# Designing a nanobody against a Novosphingobium toxin

This site poses a problem of mixed chemistry. Its helices display hydrophobic side chains among positively charged arginines, with a stretch of β-strand alongside. A binder has to cover the greasy surface without stranding a charge. The target is a toxin from Novosphingobium, possibly a single domain of it, and the binder is a 124-residue nanobody.

Target sequence: MRVLEFSRAAVADLARIWRYSSANWGAQQADCYARELRYACRQLADGRKIGRMTIAQDGMFKLRSGAHMIYYRMTTKQVTVIRVLHAKQDVDRHL

Starting nanobody: QVQLQESGGGLVQAGGSLRLSCAASGRTFSDYDIGWFRQAPGKEREFVATVGGTLGYRVYADFVKGRFTLSRDNAKNMVYLQMNSLKPEDTAVYYCGAFREFGIFDSVEDVLYWGQGTQVTVSS

Predicted structure:
């Protein structure tokens, strides 16, 4: 199984998502949604889910989870989550 | 409910290595994310790295640049920070801290329990 790592930008993205979700739907719902996003990241590292290659950068992959897109790089030993952005955002402008 | 104790600090030459340990007591150690922070004299405590409990993820501060590696042994209630290619600017007291699952991974304010700290001194 691959090591799961988050970039500092992805941490900031996840924190922003949690704060927005908490403000709009409460802490319990925000925790549930955040858990689903992080579990999807674990599934990528475990090889239980596979995203699609993006056209924005070589070696970058993406996976939809809920309302968000998980952008990551992958090696044989590691998955690195680079960003977690809302699925309607223009990925080329944020990558 | 969780008590943390750091060890493994010391004096080392620039370019050298140290391995810090964070020993935890408590039956729910695996439920906590464990972070390393450091504080140099006259500076605020800053984030170094975090290793996740249940999901096993890792986050590193940008200044680490691949020099530090986290590992976690839940059976022994231990987290390790392997520090390689040490520089004089790495000189600080290093603390481990326990976070709630789903807290902000790199925020001093979200740490629930701190260790006592271990001094790392890197000479030029």
């Amino acid at each position: 199984m691959r090591v799961l790592e988050f970039s500092r930008a992805a941490v900031a993205d996840l924190a922003r998502i949690w704060r927005y979700s908490s403000a709009n739907w409460g802490a319990q719902q925000a925790d549930c949604y955040a858990r689903e996003l992080r579990y999807a990241c674990r599934q990528l590292a475990d090889g239980r889910k596979i995203g699609r290659m993006t056209i924005a950068q070589d070696g970058m992959f993406k996976l939809r989870s809920g309302a968000h897109m998980i952008y990551y790089r992958m090696t044989t030993k590691q998955v690195t989550v680079i960003r977690v952005l809302h699925a309607k955002q223009d990925v080329d402008r944020h990558l | 409910q969780v008590q943390l104790q750091e060890s493994g600090g010391g004096l080392v030459q620039a370019g050298g290595s140290l391995r810090l340990s964070c020993a935890a007591s408590g039956r729910t150690f695996s439920d906590y994310d464990i972070g390393w922070f450091r504080q140099a004299p006259g500076k605020e405590r800053e984030f170094v790295a975090t290793v996740g409990g249940t999901l096993g993820y890792r986050v590193y501060a940008d200044f680490v640049k691949g020099r530090f590696t986290l590992s976690r042994d839940n059976a022994k209630n231990m987290v390790y920070l392997q520090m390689n290619s040490l520089k004089p600017e790495d000189t600080a007291v290093y603390y481990c801290g326990a976070f709630r699952e789903f807290g902000i991974f790199d925020s001093v304010e979200d740490v629930l329990y701190w260790g006592q700290g271990t001094q790392v001194t890197v000479s030029s």

Every structure here is computed, and each mutation's effect is inferred from those predictions rather than measured. Numbering runs sequentially along each chain, not by an antibody scheme. Each step is compared with the parent sequence, the best design up to that point.

At the start, the binder's CDR2 loop pairs with the target's strand, Arg58 making backbone hydrogen bonds to target Leu4 and Phe6. CDR3 lies against the helices.

1. Does D31N make the binder hold the target more tightly or more loosely? The binder's Asp31, in CDR1, has no steady target contact. The prediction is tighter binding, and D31N enters the parent sequence. Asn31 makes no steady contact either, so the contacts do not explain the gain.

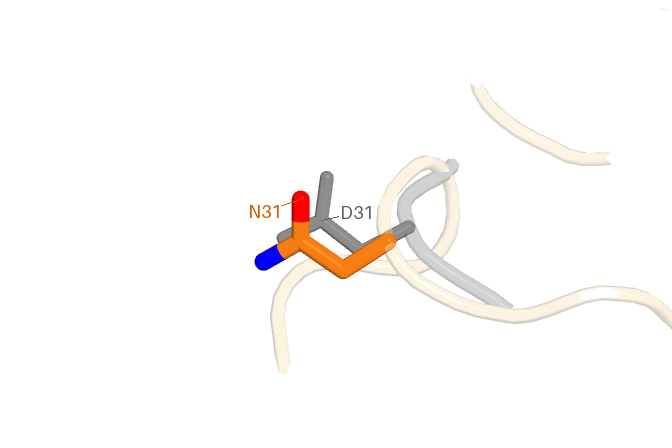
D31N in close-up, with the old side chain gray and the new one orange; target residues, blue in these views, are too distant to appear here. The close-ups each come from a single predicted structure, whose polar contacts are dashed; the text counts only contacts that most of the models share.

2. Is binding impaired by D33R? Asp33, also in CDR1, forms a salt bridge with target Arg38. Yes, predicted binding is severely impaired. No reliable bound arrangement emerges, probably because two positive charges replace an attractive pair.

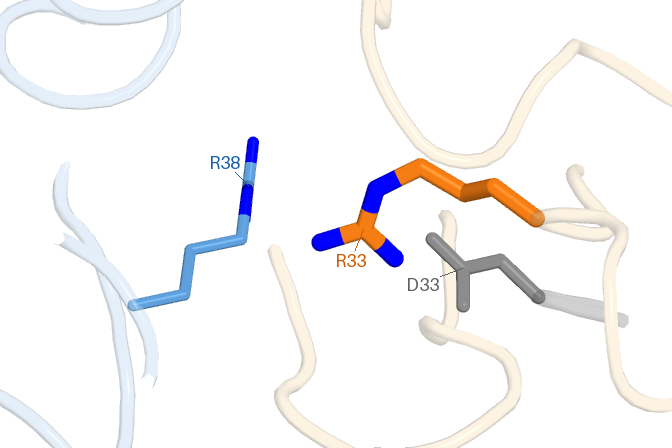
D33R beside target Arg38.

3. Would D33Y disrupt binding? This time the partner of target Arg38 becomes a neutral aromatic residue. Yes, the modelled disruption is large, again with no trustworthy placement. Repulsion cannot account for both substitutions, so the lost carboxylate, or the added bulk, is a likelier common cause.

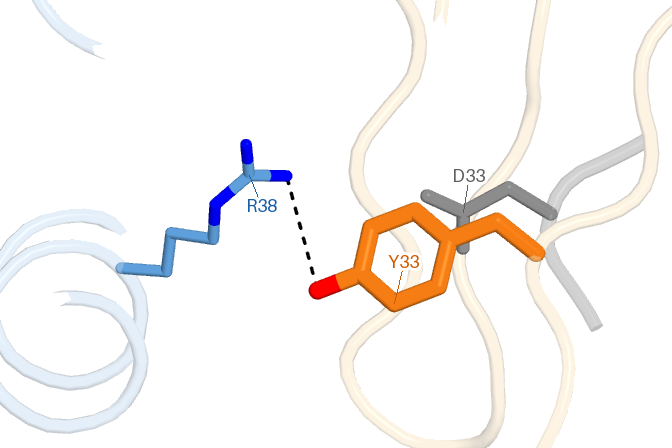
D33Y beside target Arg38.

4. Is the E101Q variant a tighter or a looser binder? Glu101, in CDR3, makes a backbone hydrogen bond to target Arg38. It is predicted to be far looser, and its position on the target is uncertain. Glutamine keeps the backbone and roughly the shape, which suggests that the negative charge matters near target Arg35 and Arg38.

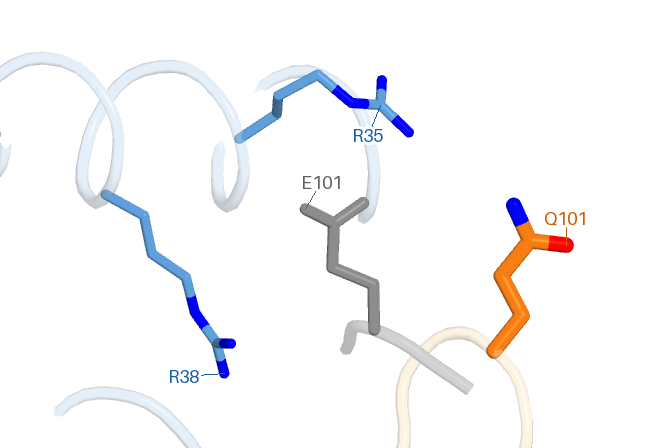
E101Q overlaid on the parent's pose, with target Arg35 and Arg38.

5. Does V59E impair binding? Val59, in CDR2, rests against target Phe6 and Val11. Yes, computed binding suffers badly, and no convincing complex forms. Although target Arg8 is nearby, a carboxylate probably pays heavily for shedding water against these nonpolar neighbors.

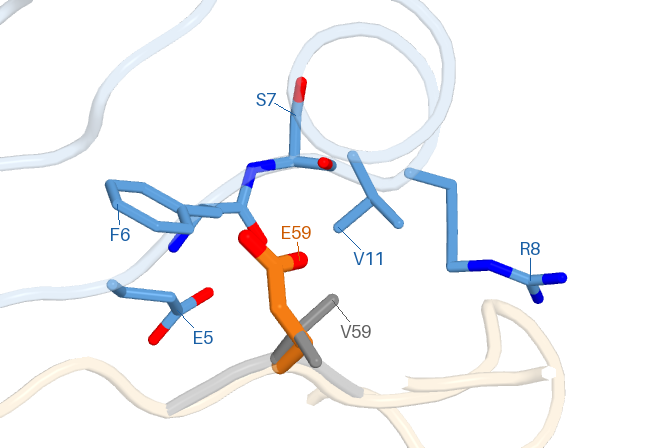
V59E overlaid on the parent's pose, with target Phe6, Arg8 and Val11.

6. Would I104N disturb the interaction? Ile104, in CDR3, sits against target Ala15. Yes, binding is predicted to weaken. Asn104 only grazes target Ala15 and Arg19, and the binder's Leu55 loses target Tyr39. A polar amide seems a poor replacement for hydrocarbon on this helix face.

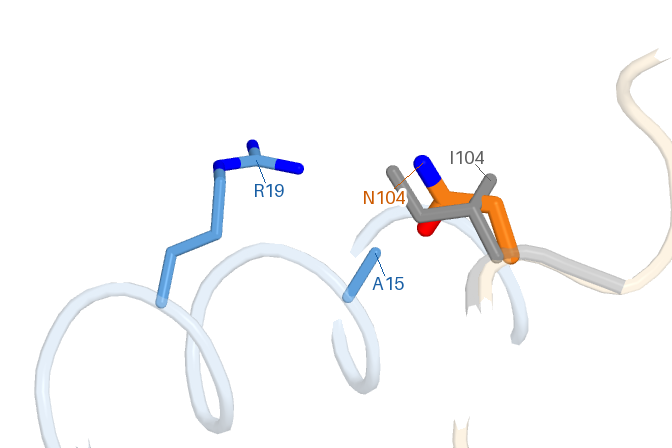
I104N with target Ala15 and Arg19.

7. Does D106S tighten or loosen binding? Asp106, in CDR3, lies against target Arg8 and forms a salt bridge with it. It loosens binding in the model. Ser106 merely brushes target Arg8 and Val11. Other contacts shift: the binder's Arg100 reaches target Trp18 and Ile104 reaches Phe6 and Val11, while Leu55, Tyr60 and Phe102 each give up a target partner. The new packing apparently cannot repay the lost ion pair.

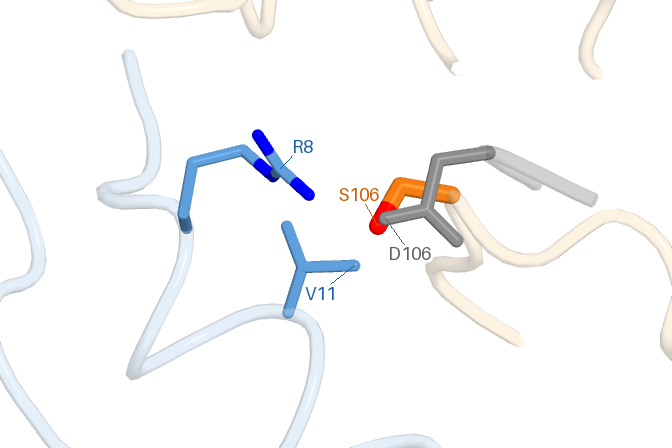
D106S with target Arg8 and Val11.

8. Is binding impaired by D106N, which puts an amide of similar size opposite target Arg8? Yes, the predicted loss is large, and the binder has no dependable placement. Keeping aspartate's shape without its charge appears insufficient, though the contacts do not say why asparagine fares worse than serine.

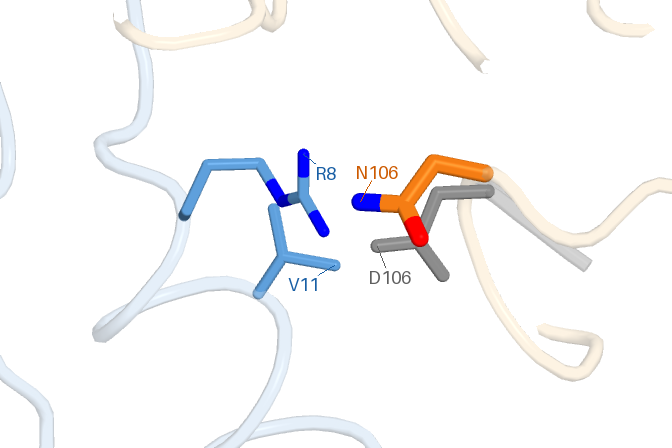
D106N with target Arg8 and Val11.

9. Would G103L disrupt binding? Gly103, in CDR3, only skims target Arg38. No, it enhances predicted binding and is carried forward. Leu103 packs against target Trp18, and neighboring Ile104 trades target Ala15 for Phe6, Val11 and Arg38. The binder's Leu55 and Phe102 lose target Tyr39 and Ala34, respectively. Leucine probably covers hydrophobic surface that glycine cannot reach, and may help reseat the loop.

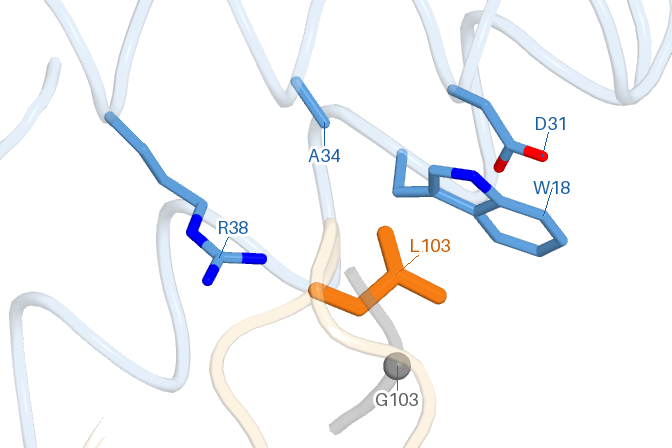
G103L with target Trp18, Asp31, Ala34 and Arg38.

10. Does L103F bind more tightly or more loosely than this parent sequence? Leu103 leans on target Trp18. More loosely, according to the prediction. Phe103 still meets Trp18, but a salt bridge between the binder's Glu101 and target Arg35 disappears. The larger, flat ring may fit only by nudging the loop.

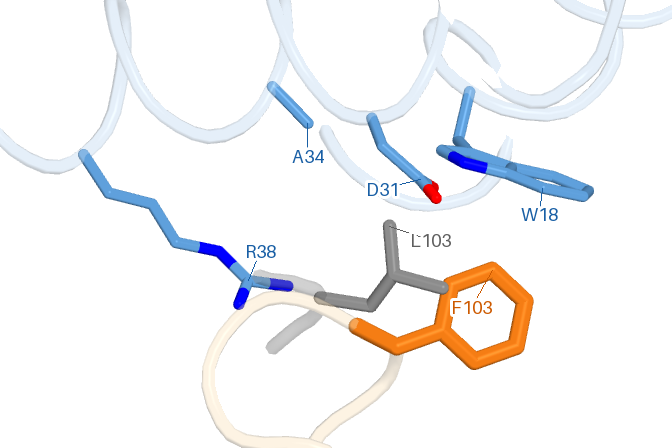
L103F with target Trp18, Asp31, Ala34 and Arg38.

11. Does V59A impair binding? In the current parent sequence, Val59 contacts target Val11. Yes, modelled binding falls sharply, with no credible docking. Alanine adds no charge, so being nonpolar is seemingly not enough here: valine's size or branching may be needed too.

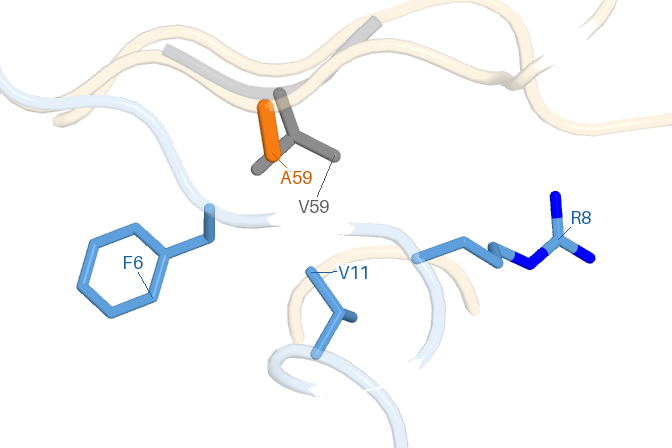
V59A with target Phe6, Arg8 and Val11.

12. Would G56N+I104R disrupt binding? Gly56, in CDR2, lightly touches target Leu4 and Arg42, while Ile104 nestles among target Phe6, Val11, Leu14 and Arg38. Yes, the pair is predicted to weaken binding. Asn56 makes a backbone hydrogen bond to target Arg42, but Arg104 ends up near the like charge of target Arg19. The binder's Val59 and Phe105 gain hydrophobic contacts, and Glu101 loses its salt bridge. Repulsion and lost packing at 104 are plausible causes, but neither mutation is tested alone.

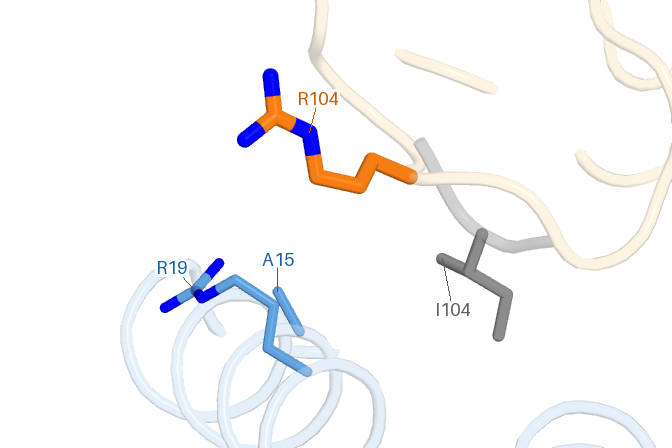
The I104R mutation of the pair, with target Ala15 and Arg19.

13. Is binding tighter or looser with F99R+F105L? Both positions are in CDR3, where Phe99 has no steady target contact and Phe105 just brushes target Val11. It is computed to be tighter, and both mutations join the parent sequence. Neither new residue contacts the target steadily. Instead, the binder's Phe102 reaches target Trp18 and Leu103 reaches Ala15, while Glu101 and Phe102 let go of target Arg35 and Val59 loosens from Val11. The benefit may come indirectly from a resettled loop, and cannot be assigned to either mutation.

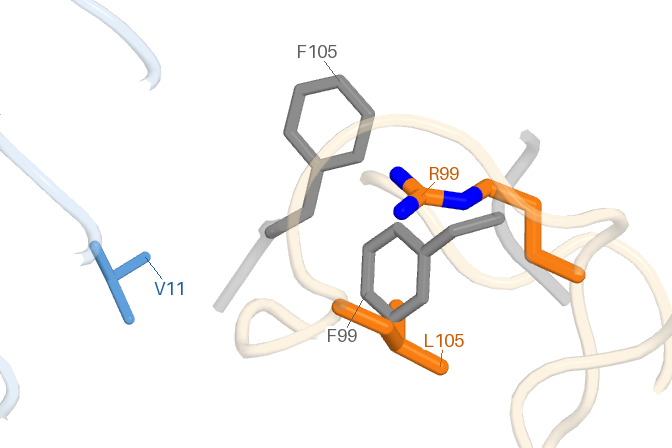
F99R+F105L with target Val11.

14. Is binding impaired by V59N? Val59 now only skims target Phe6, Arg8 and Val11. Yes, predicted binding is greatly impaired. Asn59 packs against target Phe6 and hydrogen-bonds to its backbone, but the binder's Arg58 loses its own backbone bond there. Framework residues Phe47 and Tyr60 also lose target Arg8 and Glu5, respectively. The new bond seems to come at the expense of strand pairing.

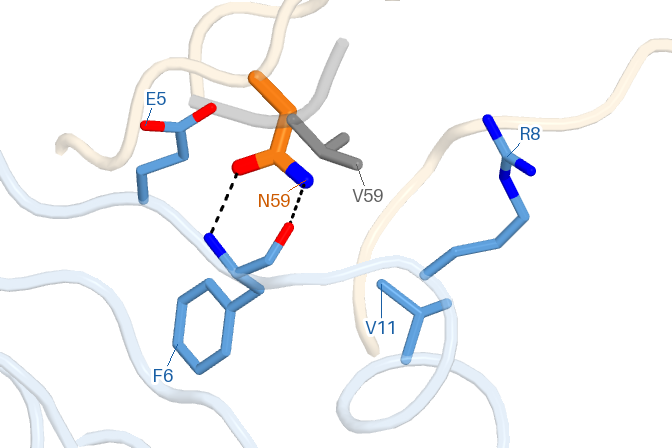
V59N with target Glu5, Phe6, Arg8 and Val11.

15. Would L103K disrupt binding? Leu103 covers target Ala15 and Trp18 and makes a backbone hydrogen bond to Arg38. Yes, severely in the model. Lys103 hardly reaches target Arg38, and the backbone bond passes to the binder's Phe102. Ile104 loses target Leu14, though Val59 regains Val11. A positive charge probably suits neither the hydrophobic patch nor the arginine beside it.

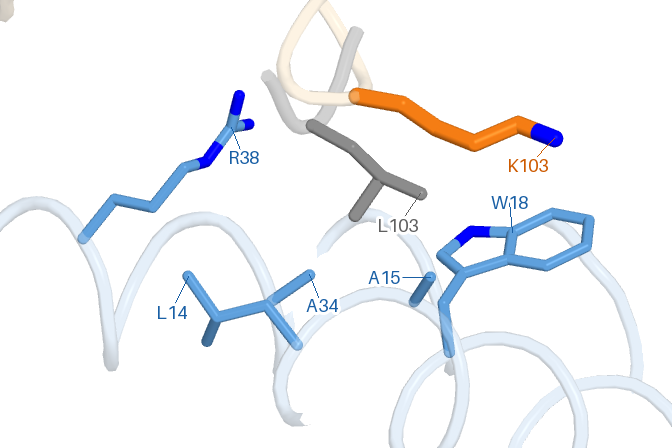
L103K with target Leu14, Ala15, Trp18, Ala34 and Arg38.

16. Does V59W tighten or loosen the hold? It puts a large ring system where valine lightly meets target Phe6, Arg8 and Val11. The expected hold is much looser, with no well-defined complex. Tryptophan may be too big to sit beside the paired strands. With smaller, polar and charged replacements also faring badly, the position seems to need a close fit.

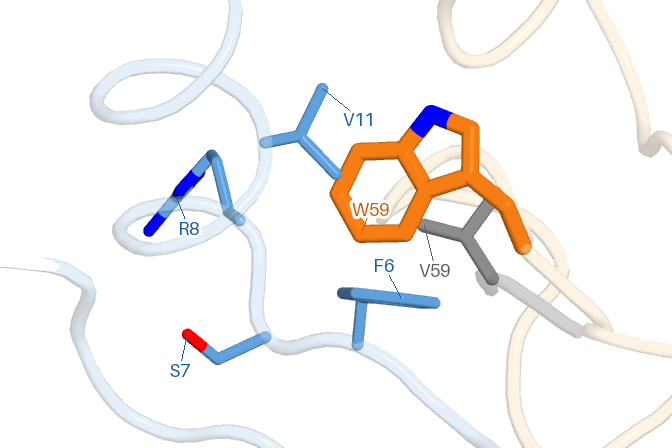
V59W with target Phe6, Ser7, Arg8 and Val11.

17. Does D106F impair binding? Asp106 still forms its salt bridge with target Arg8. Yes, predicted binding drops steeply. An aromatic ring can stack on arginine, but Phe106 finds no steady partner. The binder's Leu103 also loses target Ala15, while Val59 and Phe102 pick up contacts with target Val11 and Arg38. All three neutral replacements point to a need for the negative charge.

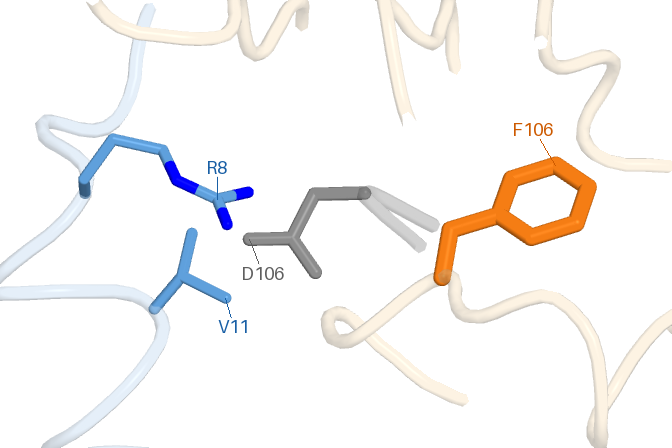
D106F with target Arg8 and Val11.

18. Would F102W+I104Y disrupt binding? Phe102 lies against target Trp18, and Ile104 against target Phe6, Val11 and Leu14. Yes, the computed disruption is large. Trp102 exchanges its packing for a backbone hydrogen bond to target Arg38, and Tyr104 shifts to Ala15. The binder's Leu103 loses target Ala15 and Arg38, and Leu55 its packing on Arg42, although Val59 regains Val11. The added bulk may displace the loop, but the two effects cannot be separated.

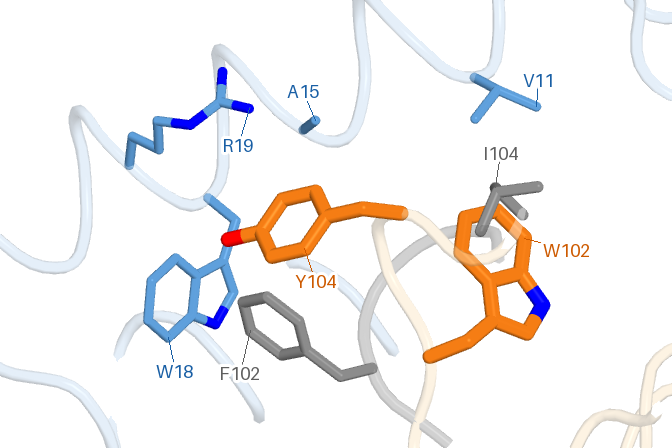
F102W+I104Y with target Val11, Ala15, Trp18 and Arg19.

19. Does L103G bind more tightly or more loosely? It restores the original glycine where leucine meets target Ala15, Trp18 and Arg38. Far more loosely, the model predicts. Gly103 only grazes target Arg38, and new contacts from the binder's Val59 and Ile104 to target Val11 and Arg38 do not compensate. This reversal supports the inference that the leucine side chain still matters after step 13.

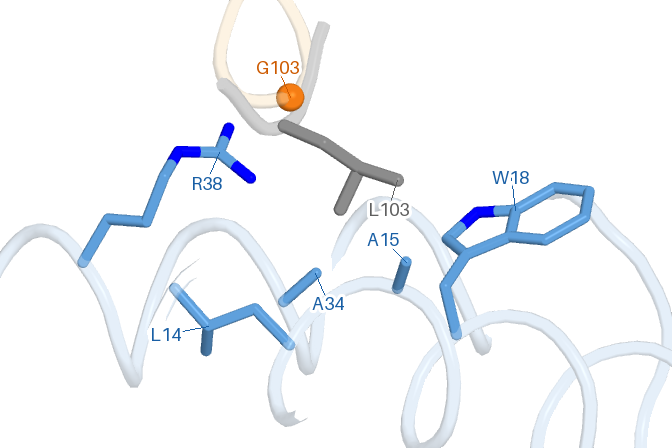
L103G with target Leu14, Ala15, Trp18, Ala34 and Arg38.

The best design is the parent sequence from step 13, carrying D31N+F99R+G103L+F105L. Its interface is modelled with confidence, and it is predicted to bind far better than the starting nanobody.

Final nanobody: QVQLQESGGGLVQAGGSLRLSCAASGRTFSNYDIGWFRQAPGKEREFVATVGGTLGYRVYADFVKGRFTLSRDNAKNMVYLQMNSLKPEDTAVYYCGARREFLILDSVEDVLYWGQGTQVTVSS

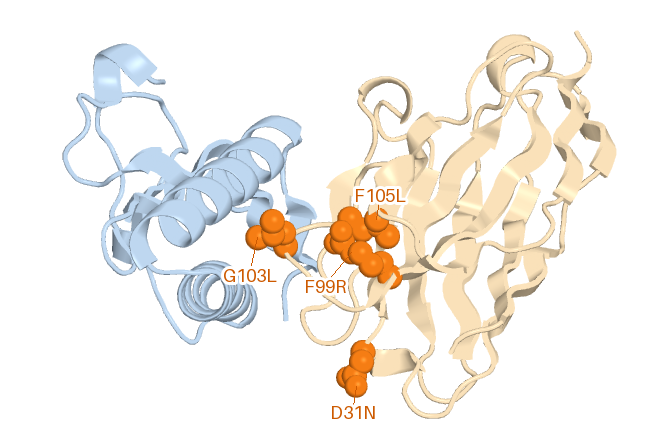
The whole final complex, with the target pale blue, the binder pale orange and the side chains that differ from the start as orange spheres.

What does this target want from a binder? Against its helices, the predictions favor medium-sized, branched hydrophobic residues: Leu103 on target Ala15 and Trp18, and Ile104 on target Phe6, Val11 and Leu14. The binder's Phe102 adds further cover on Trp18. Glycine, lysine and phenylalanine at 103, and asparagine at 104, are disfavored, as are the double mutants that put arginine or tyrosine at 104.

Along the target's strand, the predictions favor preserving the backbone pairing of the binder's Arg58, supported by Tyr57 and Tyr60, with Leu55 against target Arg38, Tyr39 and Arg42. Position 59 prefers valine to every replacement tried, despite its light contacts.

Near the target's arginines, the predictions favor keeping the binder's acids. Asp106 pairs with target Arg8, which Phe47 also packs against. Asp33 and Glu101 appear important near target Arg38 and Arg35, although they were tested only in an earlier parent and are not among the final design's steady contacts. The changes to avoid, on these predictions, are neutralizing those acids, bringing positive charge up to the target's arginines, and crowding the paired strands.